Reading an antibody interface against a DNA-binding protein

The target, a DNA-binding protein or one domain of it: MSTSNDDELSMLRNQRKLELQKQIEAQASKQVEAEFAEHQKQVENSAIDSAMKKLLTPDARSRLATISLATPERSNQIKQSIIHMYESKSFKPPMSDKQLKSLLLSQSKSRHSASIRRI

The starting antibody Fv: VH: EVQLVQSGAEVKKPGASVKVSCKASGYTFTNFYIHWVRQAPGQGLEWMGRIYLGDSSANYAQKFQGRVTMTRDTSISTAYMELSRLRSDDTAVYYCARYPSYYWGQGTLVTVSS VL: QSVLTQPPSVSEAPRQRVTISCSGSSSNSGTDLVHWYQQLPGKAPKLLIYYDDFLQAGVSDRFSGSKSGTSASLAISGLQSEDEADYYCAAGITSDNEDVFGGGTKLTVL

Backbone model:
């Protein structure tokens, strides 16, 4: 079938242009969503760190900062656990360094048991 | 800019139940509390309870104990509040809110009328 | 009955400073850390101050919080007409494992 009509070629080019426009708009929307999610994460992390100033003694915060150097994901989980414990009324702030050490030891025993579990 | 999207308005008869959903957007659904707060027309905010998204544990205000159930489905990042045995004074806007950043849903109007 | 007491209303002129109090009963206050919310007419509440005195991201530093004993305060400086809203404090009740809101304060800027 011959496409000798300039109007048909122009319509095909316009269809490709529209498809490209939609792809560019979809990618831009995904990037905006990703940038928003990252900003929200930064706001939440800042709020969590501010909470640590109220929920932990200075010595306990220093210990947690040391953990953050080695294992940032574990440090974040510990911070969220402390907030959870406060929200459930499980301790009276501020948590001492001794209380934090006890929490860390109980979590280490749990992780150690899970990692040696047989198939 | 809404980070918690709630289900639409509901009209219920006395004695019925309502289940309001609260869908979170974001990457860290399971490590937060969702609080449920209601506001009757012209009134203040009233705390109903909270659920920890990590393990589904919940605490309810004594006023709602026995009538409210809070649940979540982590696979779709959604929390739920169900209030049973509705009465006319349960007419309110129901909000979900996420701690620690305290983003609030847009609210769900529940109207209880015969 | 709220265990956090707020004045029902306050008013102040533009560009002035206002404070809104939030006090708990000593017998059941459990007011460890206090949060403050702004509710504009027809809108969901918005967090202003958390954990007594931390300013939420994106909130003007005209807002500040403080706490002394069982009494917390929200201060708003440089009052503007868009500050007309209802303001709520919130805190935990340790003995009941519950949270509570104050009754709310209607701010009028005259």
């Amino acid at each position: 079938m011959s496409t000798s009509n300039d109007d048909e070629l122009s319509m095909l080019r316009n269809q490709r242009k529209l498809e490209l426009q939609k792809q560019i708009e979809a990618q831009a929307s995904k990037q905006v969503e990703a940038e928003f999610a990252e900003h929200q994460k930064q706001v939440e992390n800042s709020a969590i760190d501010s909470a640590m100033k109220k929920l932990l003694t200075p010595d306990a915060r220093s210990r947690l900062a040391t953990i953050s150097l080695a294992t940032p994901e574990r440090s974040n989980q510990i911070k969220q656990s402390i907030i959870h414990m406060y929200e459930s009324k499980s301790f009276k702030p501020p948590m001492s360094d001794k209380q934090l050490k006890s929490l860390l030891l109980s979590q280490s025993k749990s992780r150690h048991s899970a990692s040696i579990r047989r198939i | 800019e809404v980070q918690l999207v709630q289900s639409g308005a509901e009209v219920k008869k006395p004695g019925a139940s309502v289940k309001v959903s609260c869908k979170a957007s974001g990457y860290t659904f399971t490590n937060f509390y969702i609080h449920w707060v209601r506001q009757a027309p012209g009134q203040g905010l009233e705390w109903m309870g909270r659920i920890y998204l990590g393990d589904s544990s919940a605490n309810y205000a004594q006023k709602f104990q026995g009538r409210v159930t809070m649940t979540r489905d982590t696979s779709i990042s959604t929390a739920y509040m169900e209030l049973s045995r509705l009465r006319s004074d349960d007419t309110a806007v129901y909000y979900c809110a996420r701690y620690p950043s305290y983003y609030w849903g847009q609210g769900t109007l529940v109207t209880v009328s015969s | 009955q709220s265990v956090l007491t707020q004045p029902p209303s306050v008013s102040e002129a533009p560009r002035q400073r206002v404070t809104i109090s939030c006090s708990g009963s000593s017998s059941n206050s459990g007011t460890d850390l206090v949060h403050w919310y702004q509710q504009l007419p027809g809108k969901a509440p918005k967090l202003l101050i958390y954990y007594d005195d931390f300013l939420q991201a994106g909130v003007s530093d005209r807002f500040s919080g403080s706490k002394s004993g069982t009494s917390a305060s929200l201060a708003i400086s440089g009052l503007q007409s868009e500050d007309e809203a209802d303001y709520y404090c919130a805190a935990g009740i340790t003995s009941d494992n519950e949270d509570v809101f104050g009754g709310g304060t209607k701010l009028t800027v005259l």

Binder residues are labelled VH or VL and numbered sequentially along each chain; all others belong to the target. Every structure and outcome here comes from computation, not from a laboratory measurement.

The site is largely helical. One stretch runs from Phe36 through Glu44 to Lys54 and Leu55; another carries Gln80, His84, Tyr86 and Glu87 and leads into a loop at Lys89. Each candidate is built from, and compared with, the best design so far.

Q: What follows from changing VH tyrosine 33 to phenylalanine in CDR-H1?

A: The candidate is predicted to bind more tightly and becomes the best design so far. The ring still lies against His84 and Glu87 but gives up its hydrogen bond to His84. The ring apparently supplies the useful contact, and the hydroxyl may not repay the cost of shedding its water.

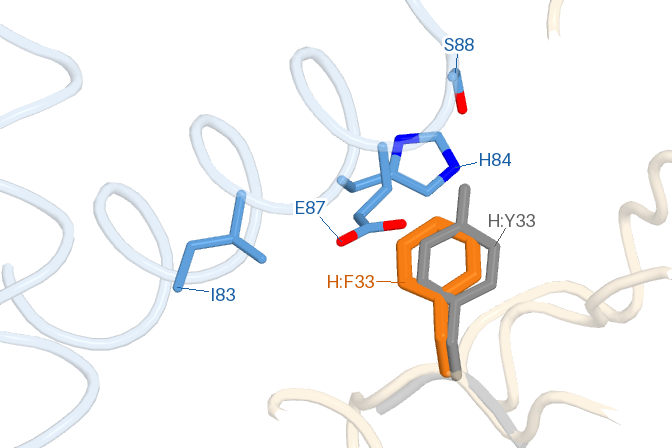
VH tyrosine 33 to phenylalanine beside His84 and Glu87, with the old side chain gray, the new one orange and target residues blue. In every panel, a dashed line is a polar contact in that particular model; the text goes by what most predictions agree on, which may be fewer bonds.

Q: What about VH arginine 50 to lysine in CDR-H2, with VL asparagine 97 to arginine in CDR-L3?

A: The pair is predicted to be tolerated, without gain, and is not kept. VH Lys50 retains the hydrogen bond to the Glu87 backbone and adds a salt bridge to its side chain. VL Arg97 adds hydrogen bonds to the backbone of Ser88 and Lys89. Both positive side chains sit near Lys89, so repulsion may offset these bonds.

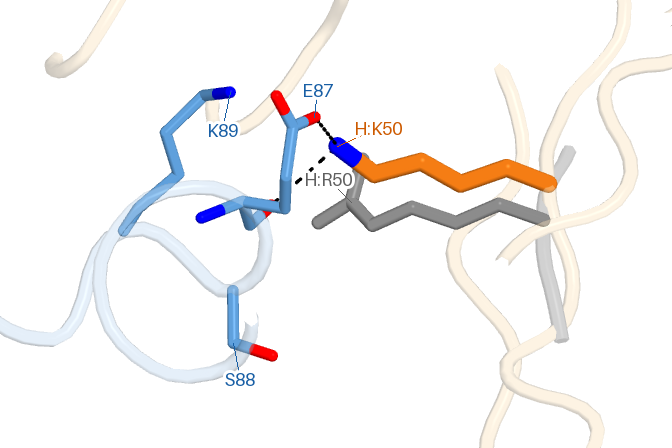
VH arginine 50 to lysine, near Glu87, Ser88 and Lys89.

Q: How does VL alanine 57 to tryptophan, in CDR-L2, fare?

A: Predicted binding is about the same, so alanine stays. Alanine touches Val43, and the much larger tryptophan also reaches His39. This edge of the site seems to accept bulk without rewarding it.

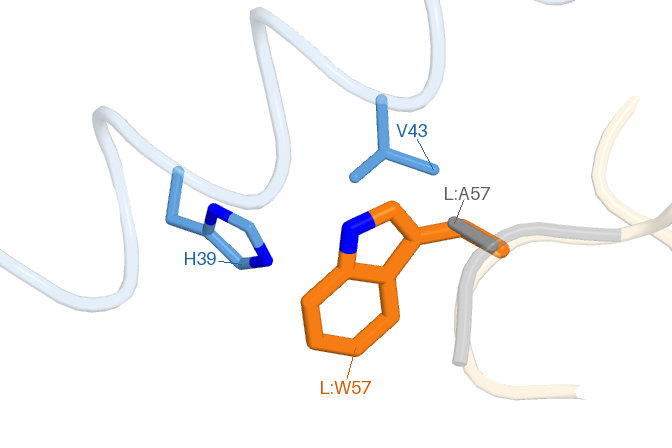
VL alanine 57 to tryptophan, beside His39 and Val43.

Q: What happens with VH arginine 50 to glutamate and, in CDR-H3, VH tyrosine 103 to serine?

A: This is expected to be a far weaker binder and is discarded. Previously VH Arg50 bonded to the Glu87 backbone and VH Tyr103 rested on Gln40. The candidate cannot be placed reliably, so its contacts are unknown. A negative charge near Glu87 is a plausible cause, but this pair cannot separate the two changes.

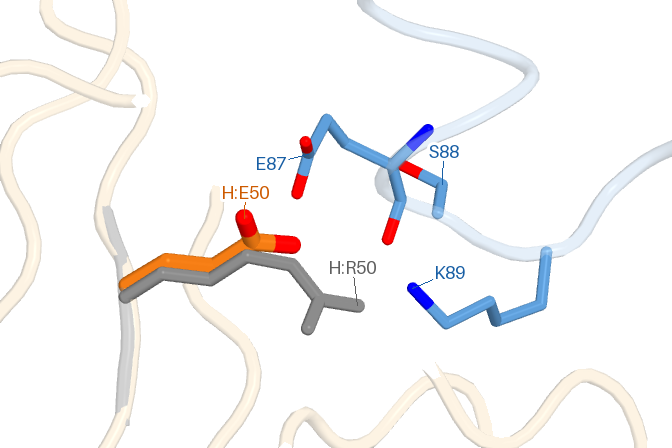
VH arginine 50 to glutamate, laid onto the earlier design's pose near Glu87 and Lys89.

Q: And VH tyrosine 52 to valine, in CDR-H2?

A: The change is predicted to be tolerated but is not adopted. Valine touches His84 as tyrosine did, suggesting that a ring is optional here. Elsewhere, VL Tyr51 gains contact with Tyr86, while VH Tyr27 loses a hydrogen bond to Glu44.

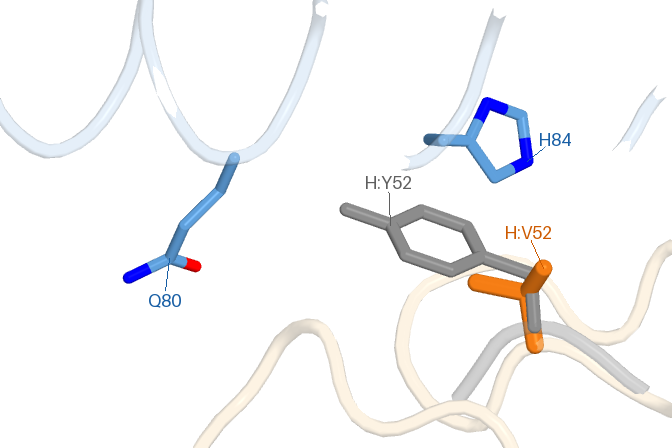
VH tyrosine 52 to valine, near Gln80 and His84.

Q: What comes of VL aspartate 52 to leucine with VL aspartate 53 to tyrosine, both in CDR-L2?

A: Together they are predicted to be severely damaging, and both aspartates stay. VL Asp53 formed a salt bridge with Lys54, which VL Asp52 only grazed. No dependable arrangement emerges for the new complex, but removing both negative charges probably leaves that lysine poorly matched.

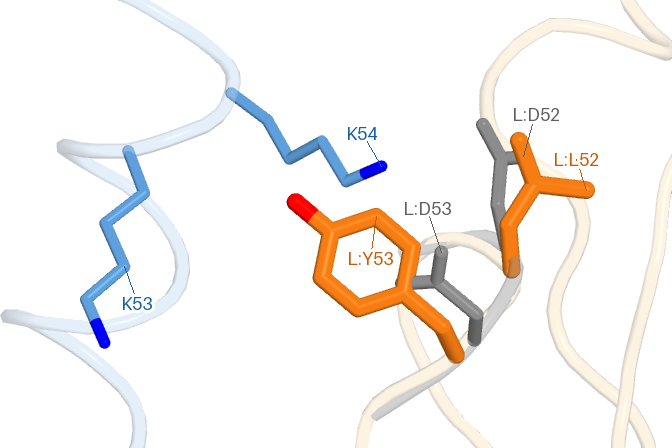
VL aspartate 52 to leucine and aspartate 53 to tyrosine, laid onto the earlier design's pose near Lys53 and Lys54.

Q: How about VL phenylalanine 54 to leucine in CDR-L2, with VL threonine 94 to leucine in CDR-L3?

A: The pair is predicted to be advantageous, and both changes carry forward. VL Leu54 keeps the ring's contacts with Ser50 and Lys54 but lets go of Lys53. VL Leu94 settles against Lys89, which threonine hardly reached. Lysine's hydrocarbon stem can suit a nonpolar neighbor, though neither leucine can be credited alone. Other contacts shift too: VL Tyr51 meets Tyr86, and VL Leu33 leaves Lys54.

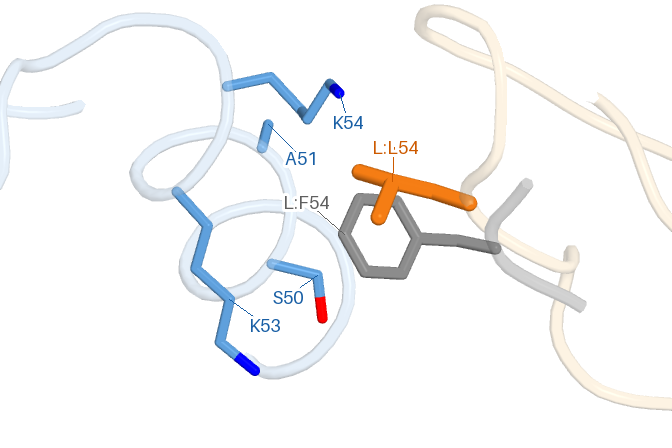
VL phenylalanine 54 to leucine, near Ser50, Lys53 and Lys54.

Q: What is the effect of VH asparagine 31 to threonine with VH phenylalanine 33 to methionine, both in CDR-H1?

A: Predicted binding hardly moves, and neither is kept. Threonine loses asparagine's hydrogen bond to Gln80. Methionine stays against Glu87 but no longer meets His84. Those contacts appear dispensable in this combination, and a flexible nonpolar chain may stand in for the ring.

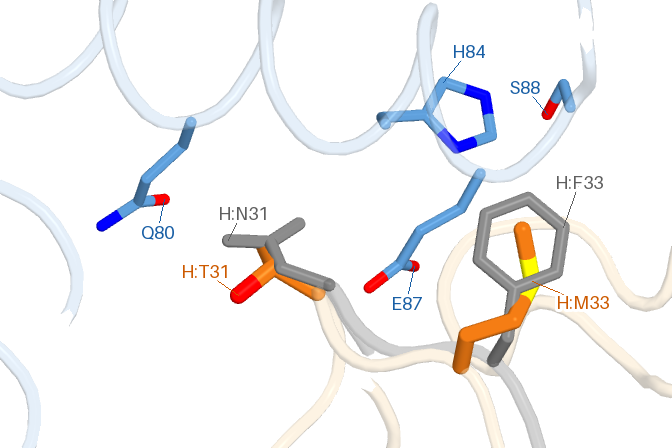
VH asparagine 31 to threonine and phenylalanine 33 to methionine, near Gln80, His84 and Glu87.

Q: What about VH tyrosine 103 to lysine with VL tyrosine 50 to tryptophan, a framework position?

A: The two are predicted to be tolerated, leaving the best design so far unchanged. VH Tyr103's hydrogen bond to Gln40 disappears, and the lysine finds no lasting partner. VL Trp50 trades a hydrogen bond to the Ala47 backbone for nonpolar contact with Ala47 and Ala51. Gains and losses may cancel, or both positions may matter little.

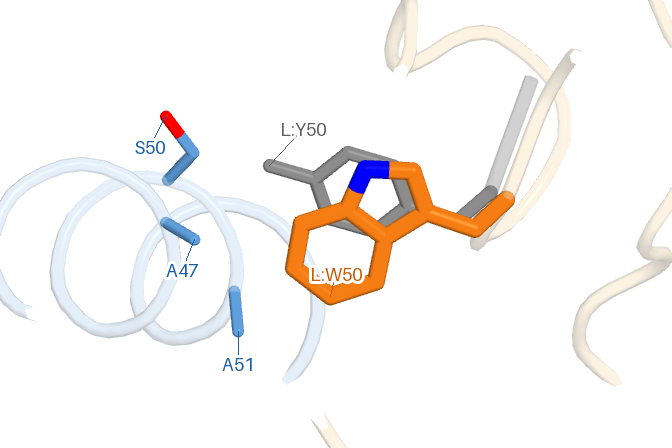
VL tyrosine 50 to tryptophan, beside Ala47, Ser50 and Ala51.

Q: What follows from VH phenylalanine 32 to tyrosine in CDR-H1, with VH tyrosine 99 to threonine in CDR-H3?

A: The candidate is expected to be a stronger binder and becomes the best design so far. VH Phe32 had no persistent contact, whereas tyrosine's hydroxyl can reach Glu44 and hydrogen-bond to it. VH Thr99 replaces a ring lying against Ile83 and Glu87 with a hydrogen bond to Glu87. VH Pro100 now meets Ile83, and VL Leu94 reaches Lys92. Hydroxyls suit carboxylates, which may explain the gain, though each change's share is unknown.

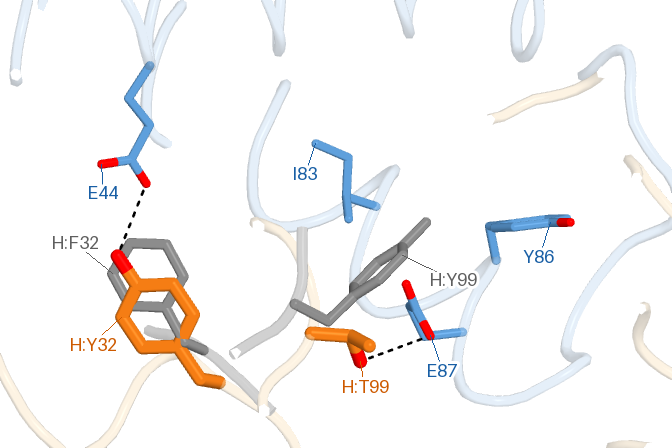
VH phenylalanine 32 to tyrosine and tyrosine 99 to threonine, near Glu44, Ile83 and Glu87.

Q: How does VH threonine 99 to serine fare with VL leucine 33 to serine, in CDR-L1?

A: The candidate is predicted to bind more weakly and is set aside. VH Ser99 preserves the hydrogen bond to Glu87. VL Ser33 bonds to Tyr86 through its backbone but loses leucine's snug contact with Tyr86 and Pro93. That loss is the likelier cause, and new salt bridges to Glu44 and Lys89 elsewhere do not rescue the pair.

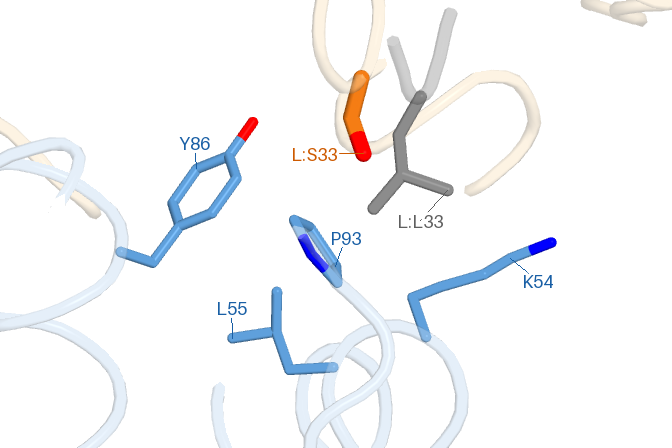
VL leucine 33 to serine, near Tyr86 and Pro93.

Q: And VH phenylalanine 33 to glutamine with VL tyrosine 51 to tryptophan, in CDR-L2?

A: Much weaker binding is predicted, so both are dropped. Glutamine stays against Glu87 and swaps the ring's contact with His84 for hydrogen bonds to His84 and Ser88. Tryptophan keeps tyrosine's contacts with Ala51, Lys54, Leu55 and Tyr86 and adds Ile83, while VL Leu33 slips off Pro93. The contacts do not explain so large a drop; a buried polar group or a crowded ring could contribute.

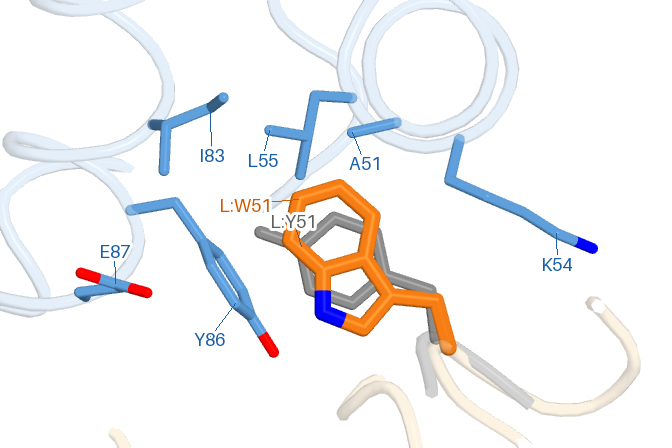
VL tyrosine 51 to tryptophan, among Ala51, Lys54, Leu55, Ile83 and Tyr86.

Q: What happens with VL leucine 33 to methionine and VL aspartate 53 to tyrosine?

A: The pair is predicted to be damaging and is not kept. Methionine retains Tyr86 and Pro93 and also reaches Lys54. Tyrosine leans on Lys54 but cannot form aspartate's salt bridge, and VL Leu54 loses touch with that lysine. VL Asp52 takes up the charge pairing, perhaps explaining why the loss is milder than when both aspartates were replaced.

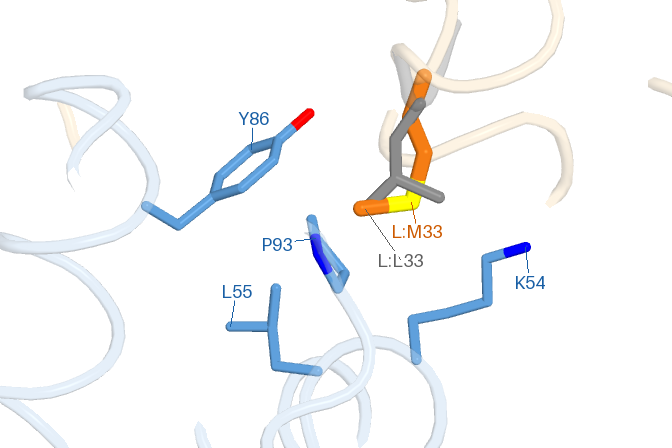
VL leucine 33 to methionine, near Lys54, Tyr86 and Pro93.

Q: What does VH asparagine 31 to threonine do by itself?

A: It is predicted to be neutral, and asparagine stays. In this design either residue only brushes Gln80, so there is apparently little to gain or lose.

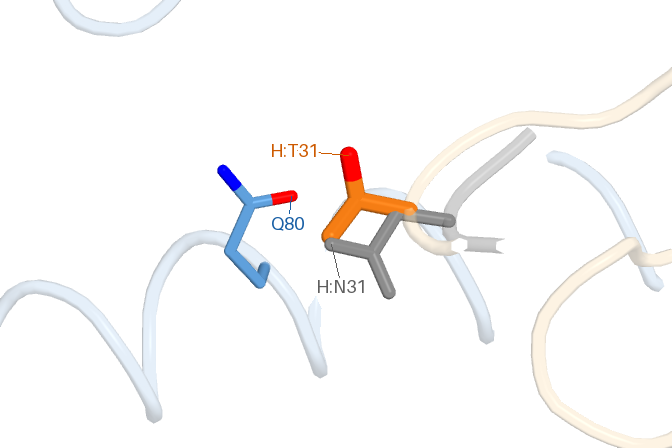
VH asparagine 31 to threonine, beside Gln80.

Q: How about VL aspartate 53 to glutamate?

A: The change is predicted to be tolerated, with no advantage, and is not adopted. Glutamate keeps the salt bridge to Lys54 and lies along its side chain, while VL Asp52 also pairs with it. Charge seems to matter more here than length.

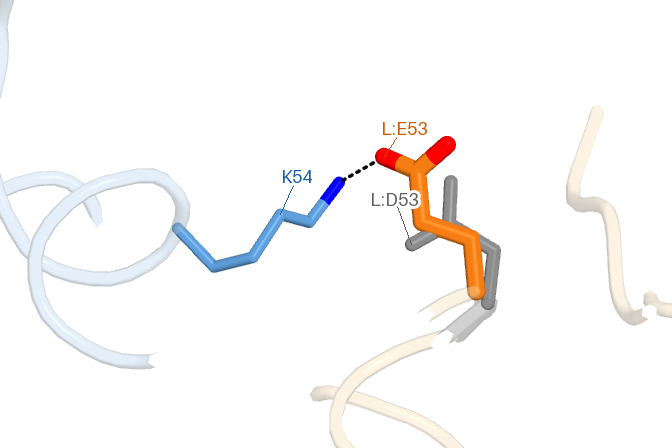
VL aspartate 53 to glutamate, beside Lys54.

Q: What comes of VH arginine 50 to serine with VH tyrosine 103 to serine?

A: Comparable binding is expected, and neither is kept. In this design VH Arg50 merely sits near the like-charged Lys89, and VH Tyr103 scarcely reaches Gln40. Neither serine holds a contact, while VH His35 gains a hydrogen bond to Glu87. This points to VH Glu50 as the cause of the earlier large loss, although the surrounding design has since changed.

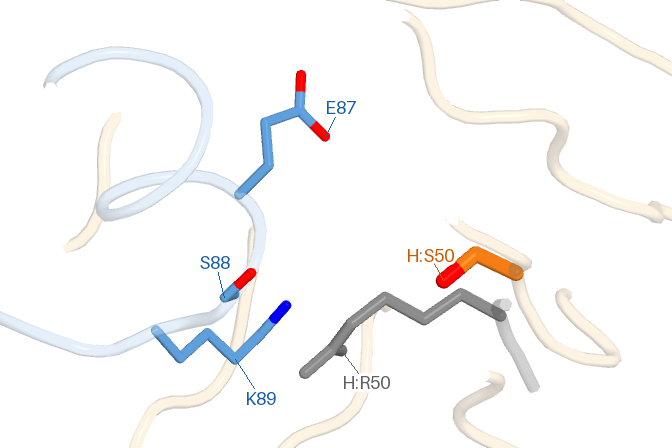
VH arginine 50 to serine, near Glu87, Ser88 and Lys89.

The best design overall carries VH Tyr32, Phe33 and Thr99 with VL Leu54 and Leu94. It is predicted to bind far more tightly than the starting Fv, with moderate confidence in the modelled interface.

Its sequence: VH: EVQLVQSGAEVKKPGASVKVSCKASGYTFTNYFIHWVRQAPGQGLEWMGRIYLGDSSANYAQKFQGRVTMTRDTSISTAYMELSRLRSDDTAVYYCARTPSYYWGQGTLVTVSS VL: QSVLTQPPSVSEAPRQRVTISCSGSSSNSGTDLVHWYQQLPGKAPKLLIYYDDLLQAGVSDRFSGSKSGTSASLAISGLQSEDEADYYCAAGILSDNEDVFGGGTKLTVL

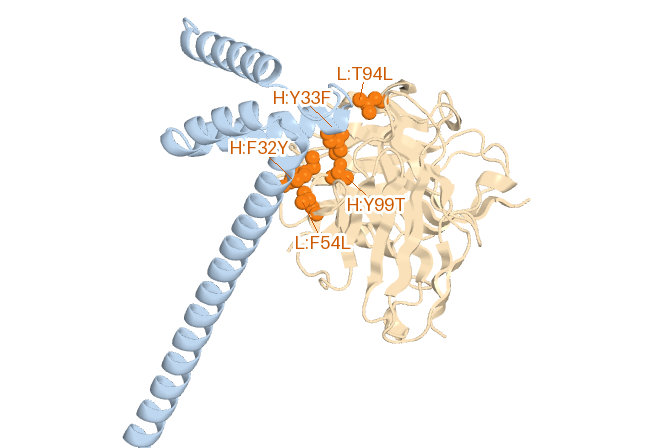
The whole final complex, with the target pale blue, the binder pale orange and side chains that differ from the start as orange spheres.

What does this target want? The predictions favor a nonpolar side chain at VH 33 against His84 and Glu87, and hydroxyls at VH 32 and VH 99 for Glu44 and Glu87. They favor an acid at VL 53 for Lys54, leucine at VL 33 against Tyr86 and Pro93, and leucines at VL 54 and VL 94 alongside target lysines. VL Tyr51 stays against Ala51, Lys54, Leu55 and Tyr86. Much of this evidence comes from paired changes, so individual roles remain inferences.

VH 31, VH 52, VH 103 and VL 57 appear permissive. The predictions argue against an acid at VH 50, stripping the acids facing Lys54, shrinking VL 33, and combining VH Gln33 with VL Trp51. Extra contacts alone do not ensure tighter predicted binding.